Design review of a minibinder against a Pseudomonas transglycosylase

The target is a transglycosylase SLT domain-containing protein from Pseudomonas, possibly a single domain of it.

Target sequence: MPGQRGRRTAKAARVLAGACSATRSRRAPHWLALAAVAYKESHLNPKARGSGGASGLMQITPAAARSVGVGNVHDKDSNVLAASRYLTKIRKQFFSSKHLDERERLAFTLAAYNMGPERVQNLRTQARRRGLDPNRWFFQVERVAAEEIGMGVVSYVSSVNKYYLAYERERVRLEPGVRAKTATAQK

The starting binder has 65 residues: MSEEEKEIEKRFKKAVKNAVDFLNILVKDFDVPPKSRIIALRIMLFEEFGEEFTDKILEEFIKEN

Predicted starting complex, target first:
């Protein structure tokens, strides 16, 4: 709460570290992923412009938006809708395997949003050849990405994942299932 | 107030406006629980401006919502 910044940060880190190391991940709520991407892509600036015609809150290109039936990427609502549909399409088309843990599936989907799904699949093939796990982005496929593409996509996925994990920690703390802990923290 | 402090204040107000506008899109189109808006806002503002400004704004925002 206010004035407890170090404690709140440390508590979030401990909770997230435990979840990552001990249990299989649950699917991220879609709106959390959208929020994390929007913050990373544009710092929530609806007028942001990027390379390759990427624009707006989600930095979606007109081509990607058209591929999911959205024509006006400059309208704030349509921009977010297009990115939402495109992330869903990527996940469904390329990363639906039962062998992917949900945290890894999100990471691969984010990497594909940033650099294209075909490049991600190629990196997974290269990872397998190197004796790395092609079903894990973190500490496995991202190492190949760093070597072959550069740190840009690695940093992108890390940043979005950081925002998502922070959002999830606060959501769990504030949801009815953790009300007793939340009530204590508010005092 | 120095020119640097005025510029920081201007960027802060714009960042808050942009965050609120984005969260309103999520609420309208993506069924976001009201308390989750405050979570996302806190994290975005911590990253940009540090805890002191963020906590002050969130206290006011929570009281109004």
């Amino acid at each position: 709460m206010p004035g407890q910044r170090g404690r709140r940060t440390a508590k979030a880190a401990r909770v997230l570290a435990g979840a990552c190391s001990a249990t299989r991940s649950r699917r991220a709520p879609h709106w959390l992923a959208l929020a994390a991407v929007a913050y990373k892509e544009s710092h929530l600036n609806p007028k942001a412009r990027g390379s390759g015609g990427a624009s707006g809150l989600m930095q979606i290109t007109p081509a990607a938006a058209r591929s999911v039936g959205v024509g006006n990427v400059h309208d704030k609502d349509s921009n977010v809708l297009a990115a939402s549909r495109y992330l869903t399409k990527i996940r469904k088309q390329f990363f639906s395997s039962k062998h992917l843990d949900e945290r890894e599936r999100l990471a691969f989907t984010l990497a594909a949003y940033n650099m294209g799904p075909e490049r991600v699949q190629n990196l997974r093939t290269q990872a397998r050849r190197r004796g790395l796990d092609p079903n894990r982005w973190f500490f496995q496929v991202e190492r190949v990405a760093a070597e072959e593409i550069g740190m840009g996509v690695v940093s992108y996925v890390s940043s979005v994942n950081k925002y998502y994990l922070a959002y999830e920690r606060e959501r769990v703390r504030l949801e009815p299932g953790v009300r007793a802990k939340t009530a204590t923290a508010q005092k | 107030m120095s020119e640097e402090e005025k510029e920081i204040e201007k960027r802060f107000k714009k960042a808050v406006k942009n965050a609120v506008d984005f969260l309103n899109i999520l609420v309208k189109d993506f069924d976001v629980p009201p308390k989750s808006r405050i979570i996302a806002l806190r994290i975005m503002l911590f990253e940009e401006f540090g805890e002191e400004f963020t906590d002050k704004i969130l206290e006011e925002f929570i009281k109004e919502n």

The site is mostly helical. Target residues W31, L34, A35, L44, V80 and Y167 offer a hydrophobic surface, with K76, D77, K162, E170 and R173 adding charge. All structures and binding outcomes here are computed, and none has been measured. Mutations are always in the binder, and each step is made on the current lead and compared with it.

The first step is D29N, in helix 1, where the aspartate lies near the like-charged target D77. Against the target, the variant is predicted to perform on par with the current lead, and it is not kept. The asparagine hydrogen bonds to target D77 and makes a backbone hydrogen bond with target K187, so the original repulsion probably costs little.

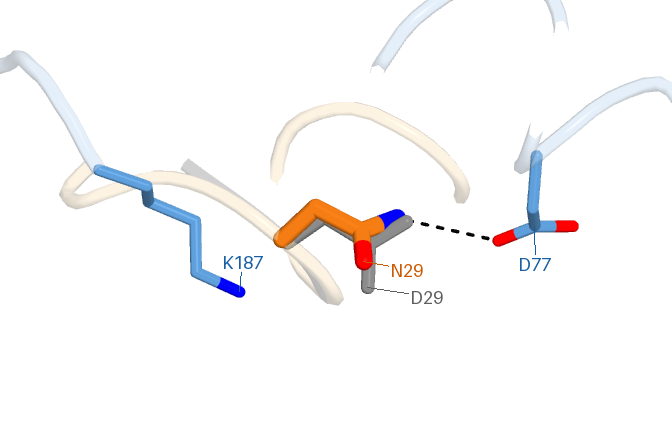
D29N beside target D77 and K187, with the old side chain gray, the new one orange and target residues blue. Here and below, any dashes link polar atoms that lie close in one sampled model; the text counts only contacts that most of the models share.

R42E reverses a charge in helix 2, close to target R173. It would seem to leave predicted affinity far lower. The binder has no reliable placement, so no contacts explain the loss. Target E170 is also nearby and may repel a glutamate more than R173 attracts it.

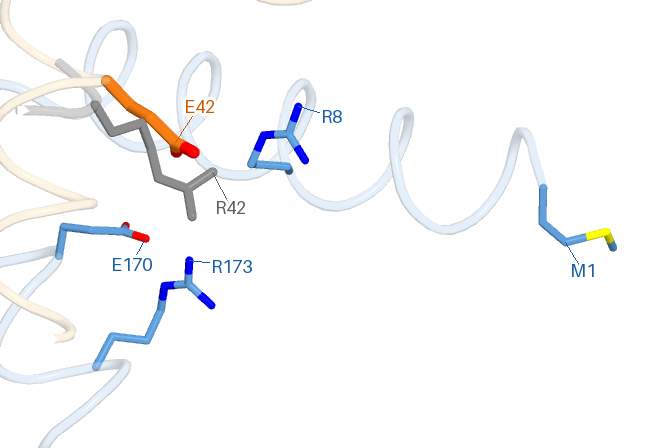
R42E with target E170 and R173.

F30Y adds a hydroxyl to a loop residue resting on target L34, V80 and S84. Placed in the current lead, it shifts modelled binding unfavorably. The binder moves, and the tyrosine meets target A28, W31 and L34. In this background, the hydroxyl may be hard to accommodate where the phenylalanine sits.

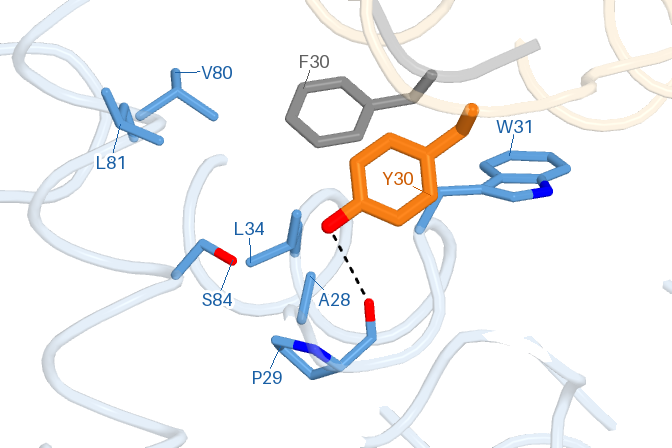
F30Y among target A28, W31, L34, V80 and S84.

F30D replaces the same ring, against target L34, V80 and S84, with a short acid. For this variant, computed binding probably deteriorates sharply, and no dependable pose emerges. The likely cause is lost hydrophobic packing combined with a charge facing nonpolar side chains.

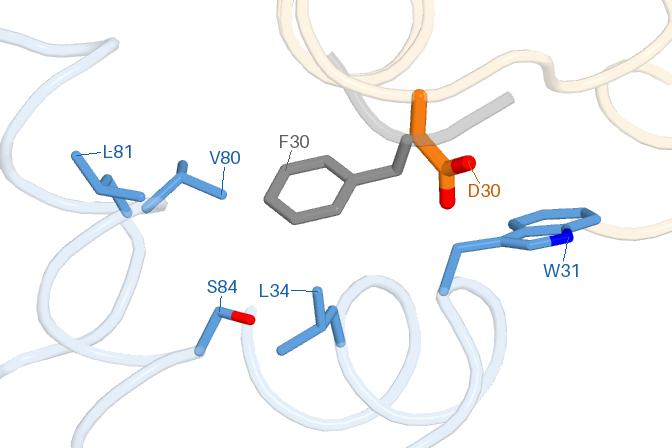
F30D with target L34, V80, L81 and S84.

The next step combines N18M, F22R and F30L. Binder N18 touches target L44, F22 reaches from helix 1 to target L34, A35, A38, L44, L57 and V80, and F30 sits as before. Compared with the current lead, this binder shows a large loss of predicted affinity and cannot be placed with confidence. Burying an arginine is a plausible cause, but the mutations are not separated.

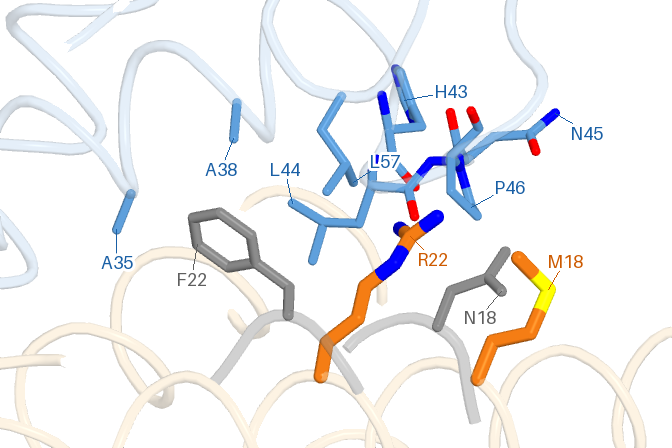
F22R and N18M laid onto the earlier design's pose, near target A35, A38, L44 and L57.

P33I changes a loop proline that only grazes target W31. Expected binding is lower. The isoleucine merely brushes target K11 and E175, and binder L26 loses touch with target L34. Proline's rigidity may help shape the loop between helices 1 and 2.

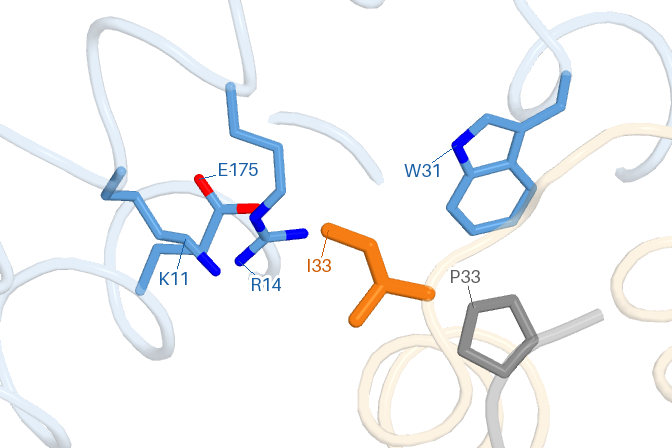
P33I with target K11, W31 and E175.

V32M lengthens the neighboring loop residue, which lies against target W31. The variant is predicted to perform far better against the target and becomes the current lead. The methionine keeps the same partner, while binder D21 gains a salt bridge to target K76, and binder L26 and I43 reach target A35 and E170, respectively. A flexible, unbranched side chain may fit the tryptophan better and let both helices settle.

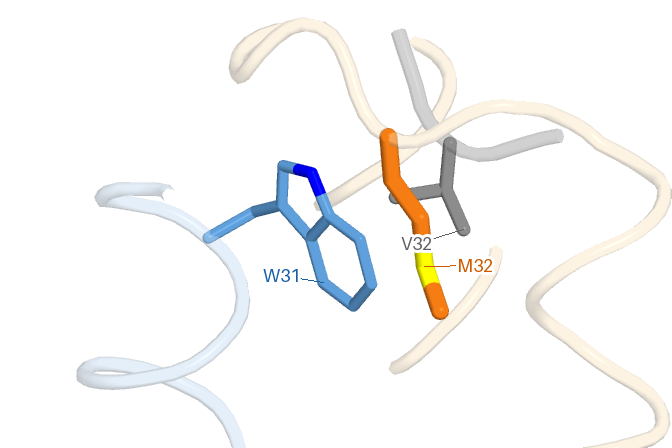
V32M beside target W31.

I25K, F30V and I39V come together. Binder I25 contacts target K76, D77 and V80, F30 covers target L34, V80, L81 and S84, and I39 in helix 2 meets target Y167, E170 and R171. The set would seem to leave computed affinity far lower, with no trustworthy pose. Shrinking two hydrophobic side chains and putting a lysine near target K76 could each contribute.

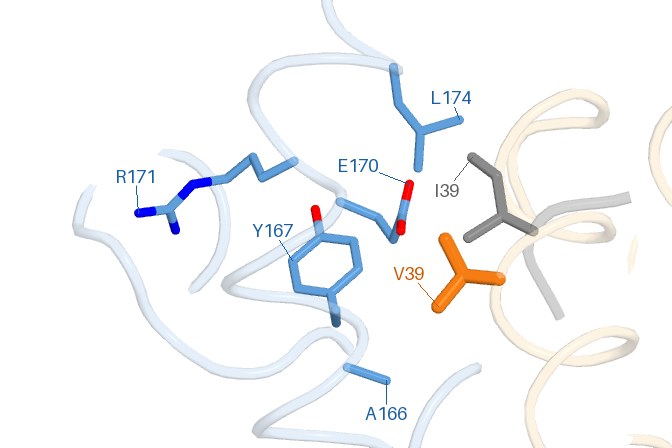
I39V with target Y167, E170, R171 and L174.

A40L enlarges a helix 2 alanine that scarcely reaches target Y167. Placed in the current lead, it leaves predicted binding about where it was and is set aside. The leucine contacts target W31, L32 and Y167, so there appears to be room for it, though the added packing brings no clear benefit.

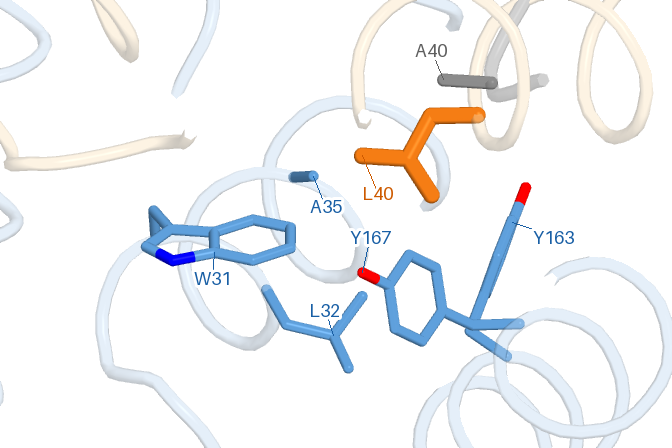
A40L among target W31, L32 and Y167.

A19I, K35H and S36T follow. Binder A19 in helix 1 skims target L44. In helix 2, K35 has no stable partner, while S36 touches target W31 and hydrogen bonds to target Y167. For this variant, modelled binding probably deteriorates. The isoleucine rests on target L44, and the threonine stays against W31 but lacks the hydrogen bond. Binder M44 also loses a backbone hydrogen bond with target Y39, although binder E48 gains a bond to that tyrosine. The lost bonds may matter, but no single mutation can be blamed.

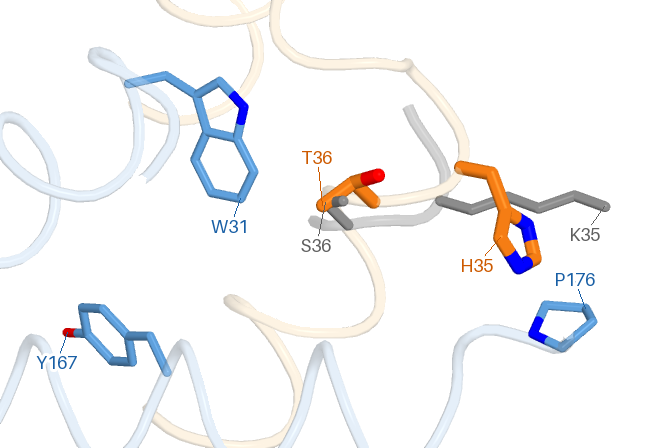
S36T and K35H with target W31, Y167 and P176.

Next come I25M, K28R and P33N. Binder I25 lies on target K76, D77 and V80, K28 forms a salt bridge with that same D77, and P33 now rests on target W31. Compared with the current lead, the variant shows a loss of predicted affinity. The methionine and arginine retain their predecessors' partners, but the asparagine leaves the tryptophan, and the bridge from binder D21 to target K76 disappears. This fits a structural role for the proline without isolating it.

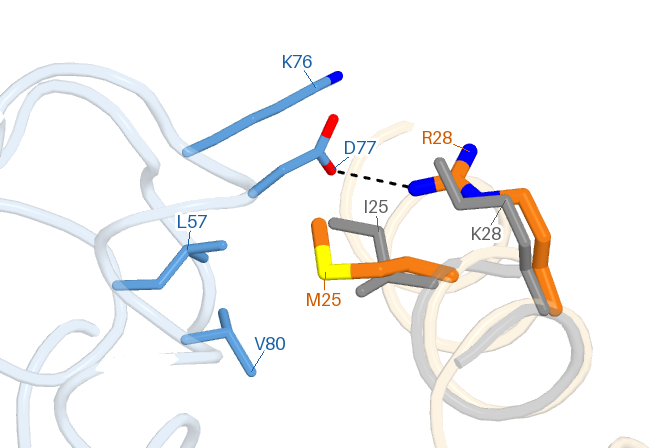
I25M and K28R beside target K76, D77 and V80.

Another step joins F22E, K35S and M44I. Binder F22 sits among target A35, A38, L44, L57 and V80, K35 has no steady contact, and M44 in helix 2 meets target A35, Y39 and L44. Computed binding is far lower, and the pose is uncertain. As with F22R, a charge in this hydrophobic pocket is suspect, though again other mutations accompany it.

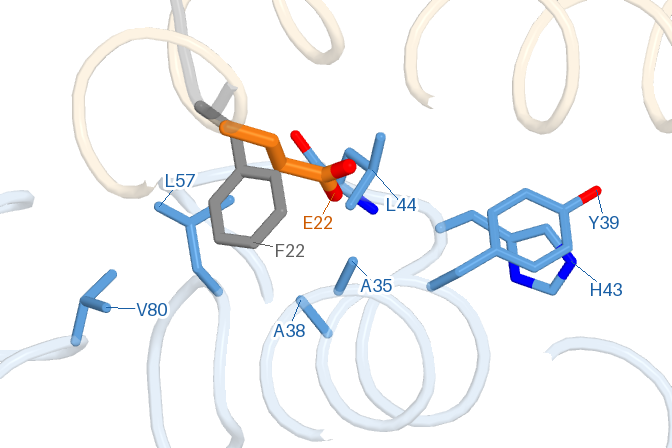
F22E laid onto the earlier design's pose, among target A35, A38, L44, L57 and V80.

I43L alters the branching of a helix 2 residue touching target A166, Y167 and E170. The variant is predicted to perform on par with the current lead and is not kept. The leucine trades target E170 for Y163, suggesting that this surface accepts either shape.

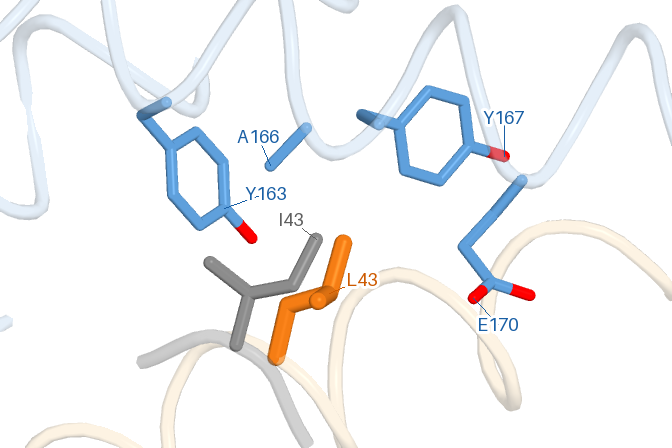
I43L with target Y163, A166, Y167 and E170.

A40L returns alongside M44F and N65Q. Binder A40 grazes target Y167, M44 contacts target A35, Y39 and L44, and the terminal N65 has no stable partner. The combination would seem to leave predicted affinity higher, and all three pass into the current lead. The leucine meets target W31 and Y167, the phenylalanine adds target Y163 to the methionine's partners, and the glutamine stays free. Binder E48 also gains a hydrogen bond to target Y39. Fuller packing along helix 2 may explain the gain. A40L alone is neutral, but neither of the other mutations is tested singly.

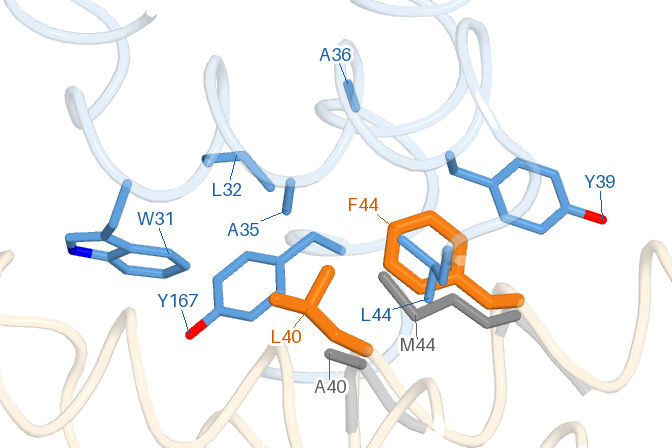
M44F and A40L among target W31, A35, Y39, L44 and Y167.

I57E puts an acid in helix 3, where the isoleucine makes no lasting target contact. It shifts modelled binding favorably and joins the current lead. The glutamate has no steady partner either, and the only added contact is between binder L40 and target A35. The contacts do not really explain this gain, which may be indirect.

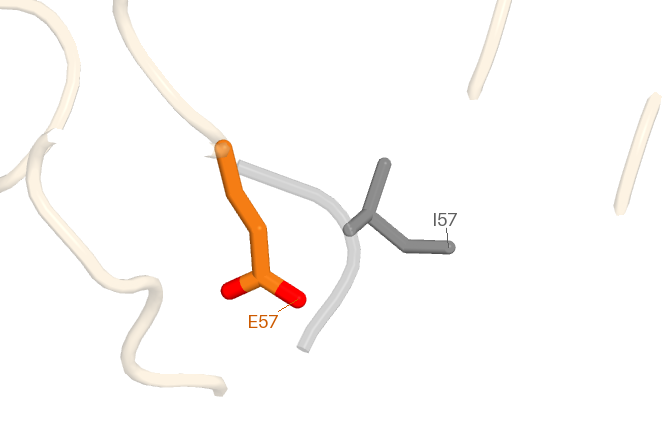
I57E with the old binder laid onto the new pose and no target residue close enough to draw.

A19T, I25V and F30Y are made together. Binder A19 brushes target L44, I25 contacts target K76, D77 and V80, and F30 covers target L34, V80, L81 and S84. Predicted binding probably persists unchanged, so the current lead stands. The threonine rests on target L44, the valine keeps only target K76, and the tyrosine stays on target L34 and V80 while hydrogen bonding to the backbone of L81. Gains and losses may cancel, or this background may tolerate tyrosine better than the starting one does.

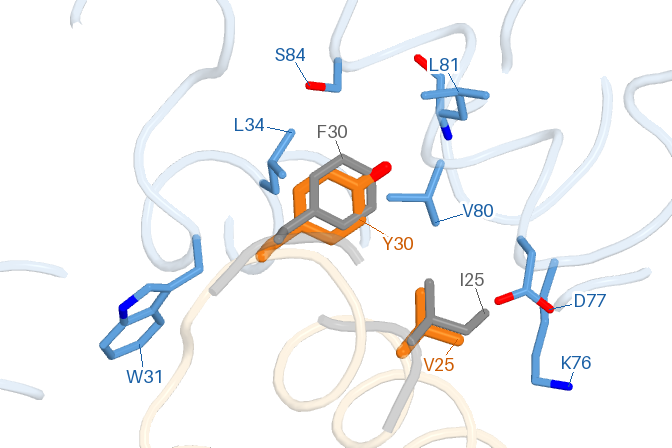
F30Y and I25V with target L34, K76, V80 and L81.

The best design of the series carries V32M, A40L, M44F, I57E and N65Q. Its interface is modelled with confidence, and it is predicted to bind far better than the start.

Final sequence: MSEEEKEIEKRFKKAVKNAVDFLNILVKDFDMPPKSRIILLRIFLFEEFGEEFTDKELEEFIKEQ

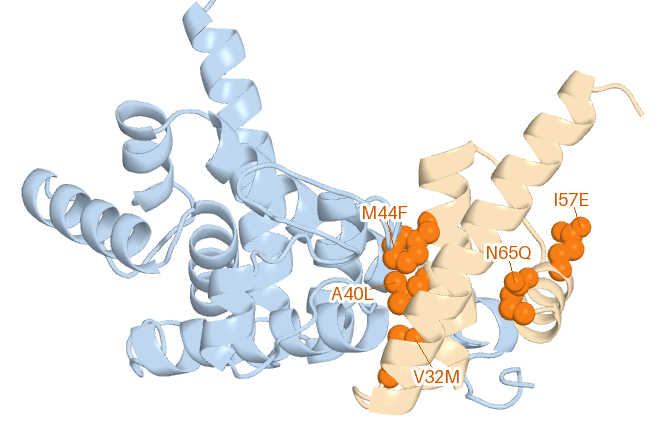
The whole final complex, with the target pale blue, the binder pale orange and side chains that differ from the start as orange spheres.

The predictions favor a broad hydrophobic face spanning binder helices 1 and 2 and their connecting loop. Binder F22 fills the pocket around target A35, L44 and V80, supported by binder I25 and L26. Position 30 suits an aromatic ring, with phenylalanine safer than tyrosine. Methionine at 32, against target W31, gives the largest single predicted gain, and proline is preferred at 33. In helix 2, the favored set is S36 for its hydrogen bond to target Y167, I39, isoleucine or leucine at 43, and L40 together with F44.

Around that face, binder D21, K28, R42 and E47 form modelled salt bridges with target K76, D77, E170 and K162, respectively, and glutamate is favored at 57, away from the interface. The predictions argue against an acid at binder position 30 or 42 and, on evidence from combined mutations only, against a charge at 22 or a lysine at 25.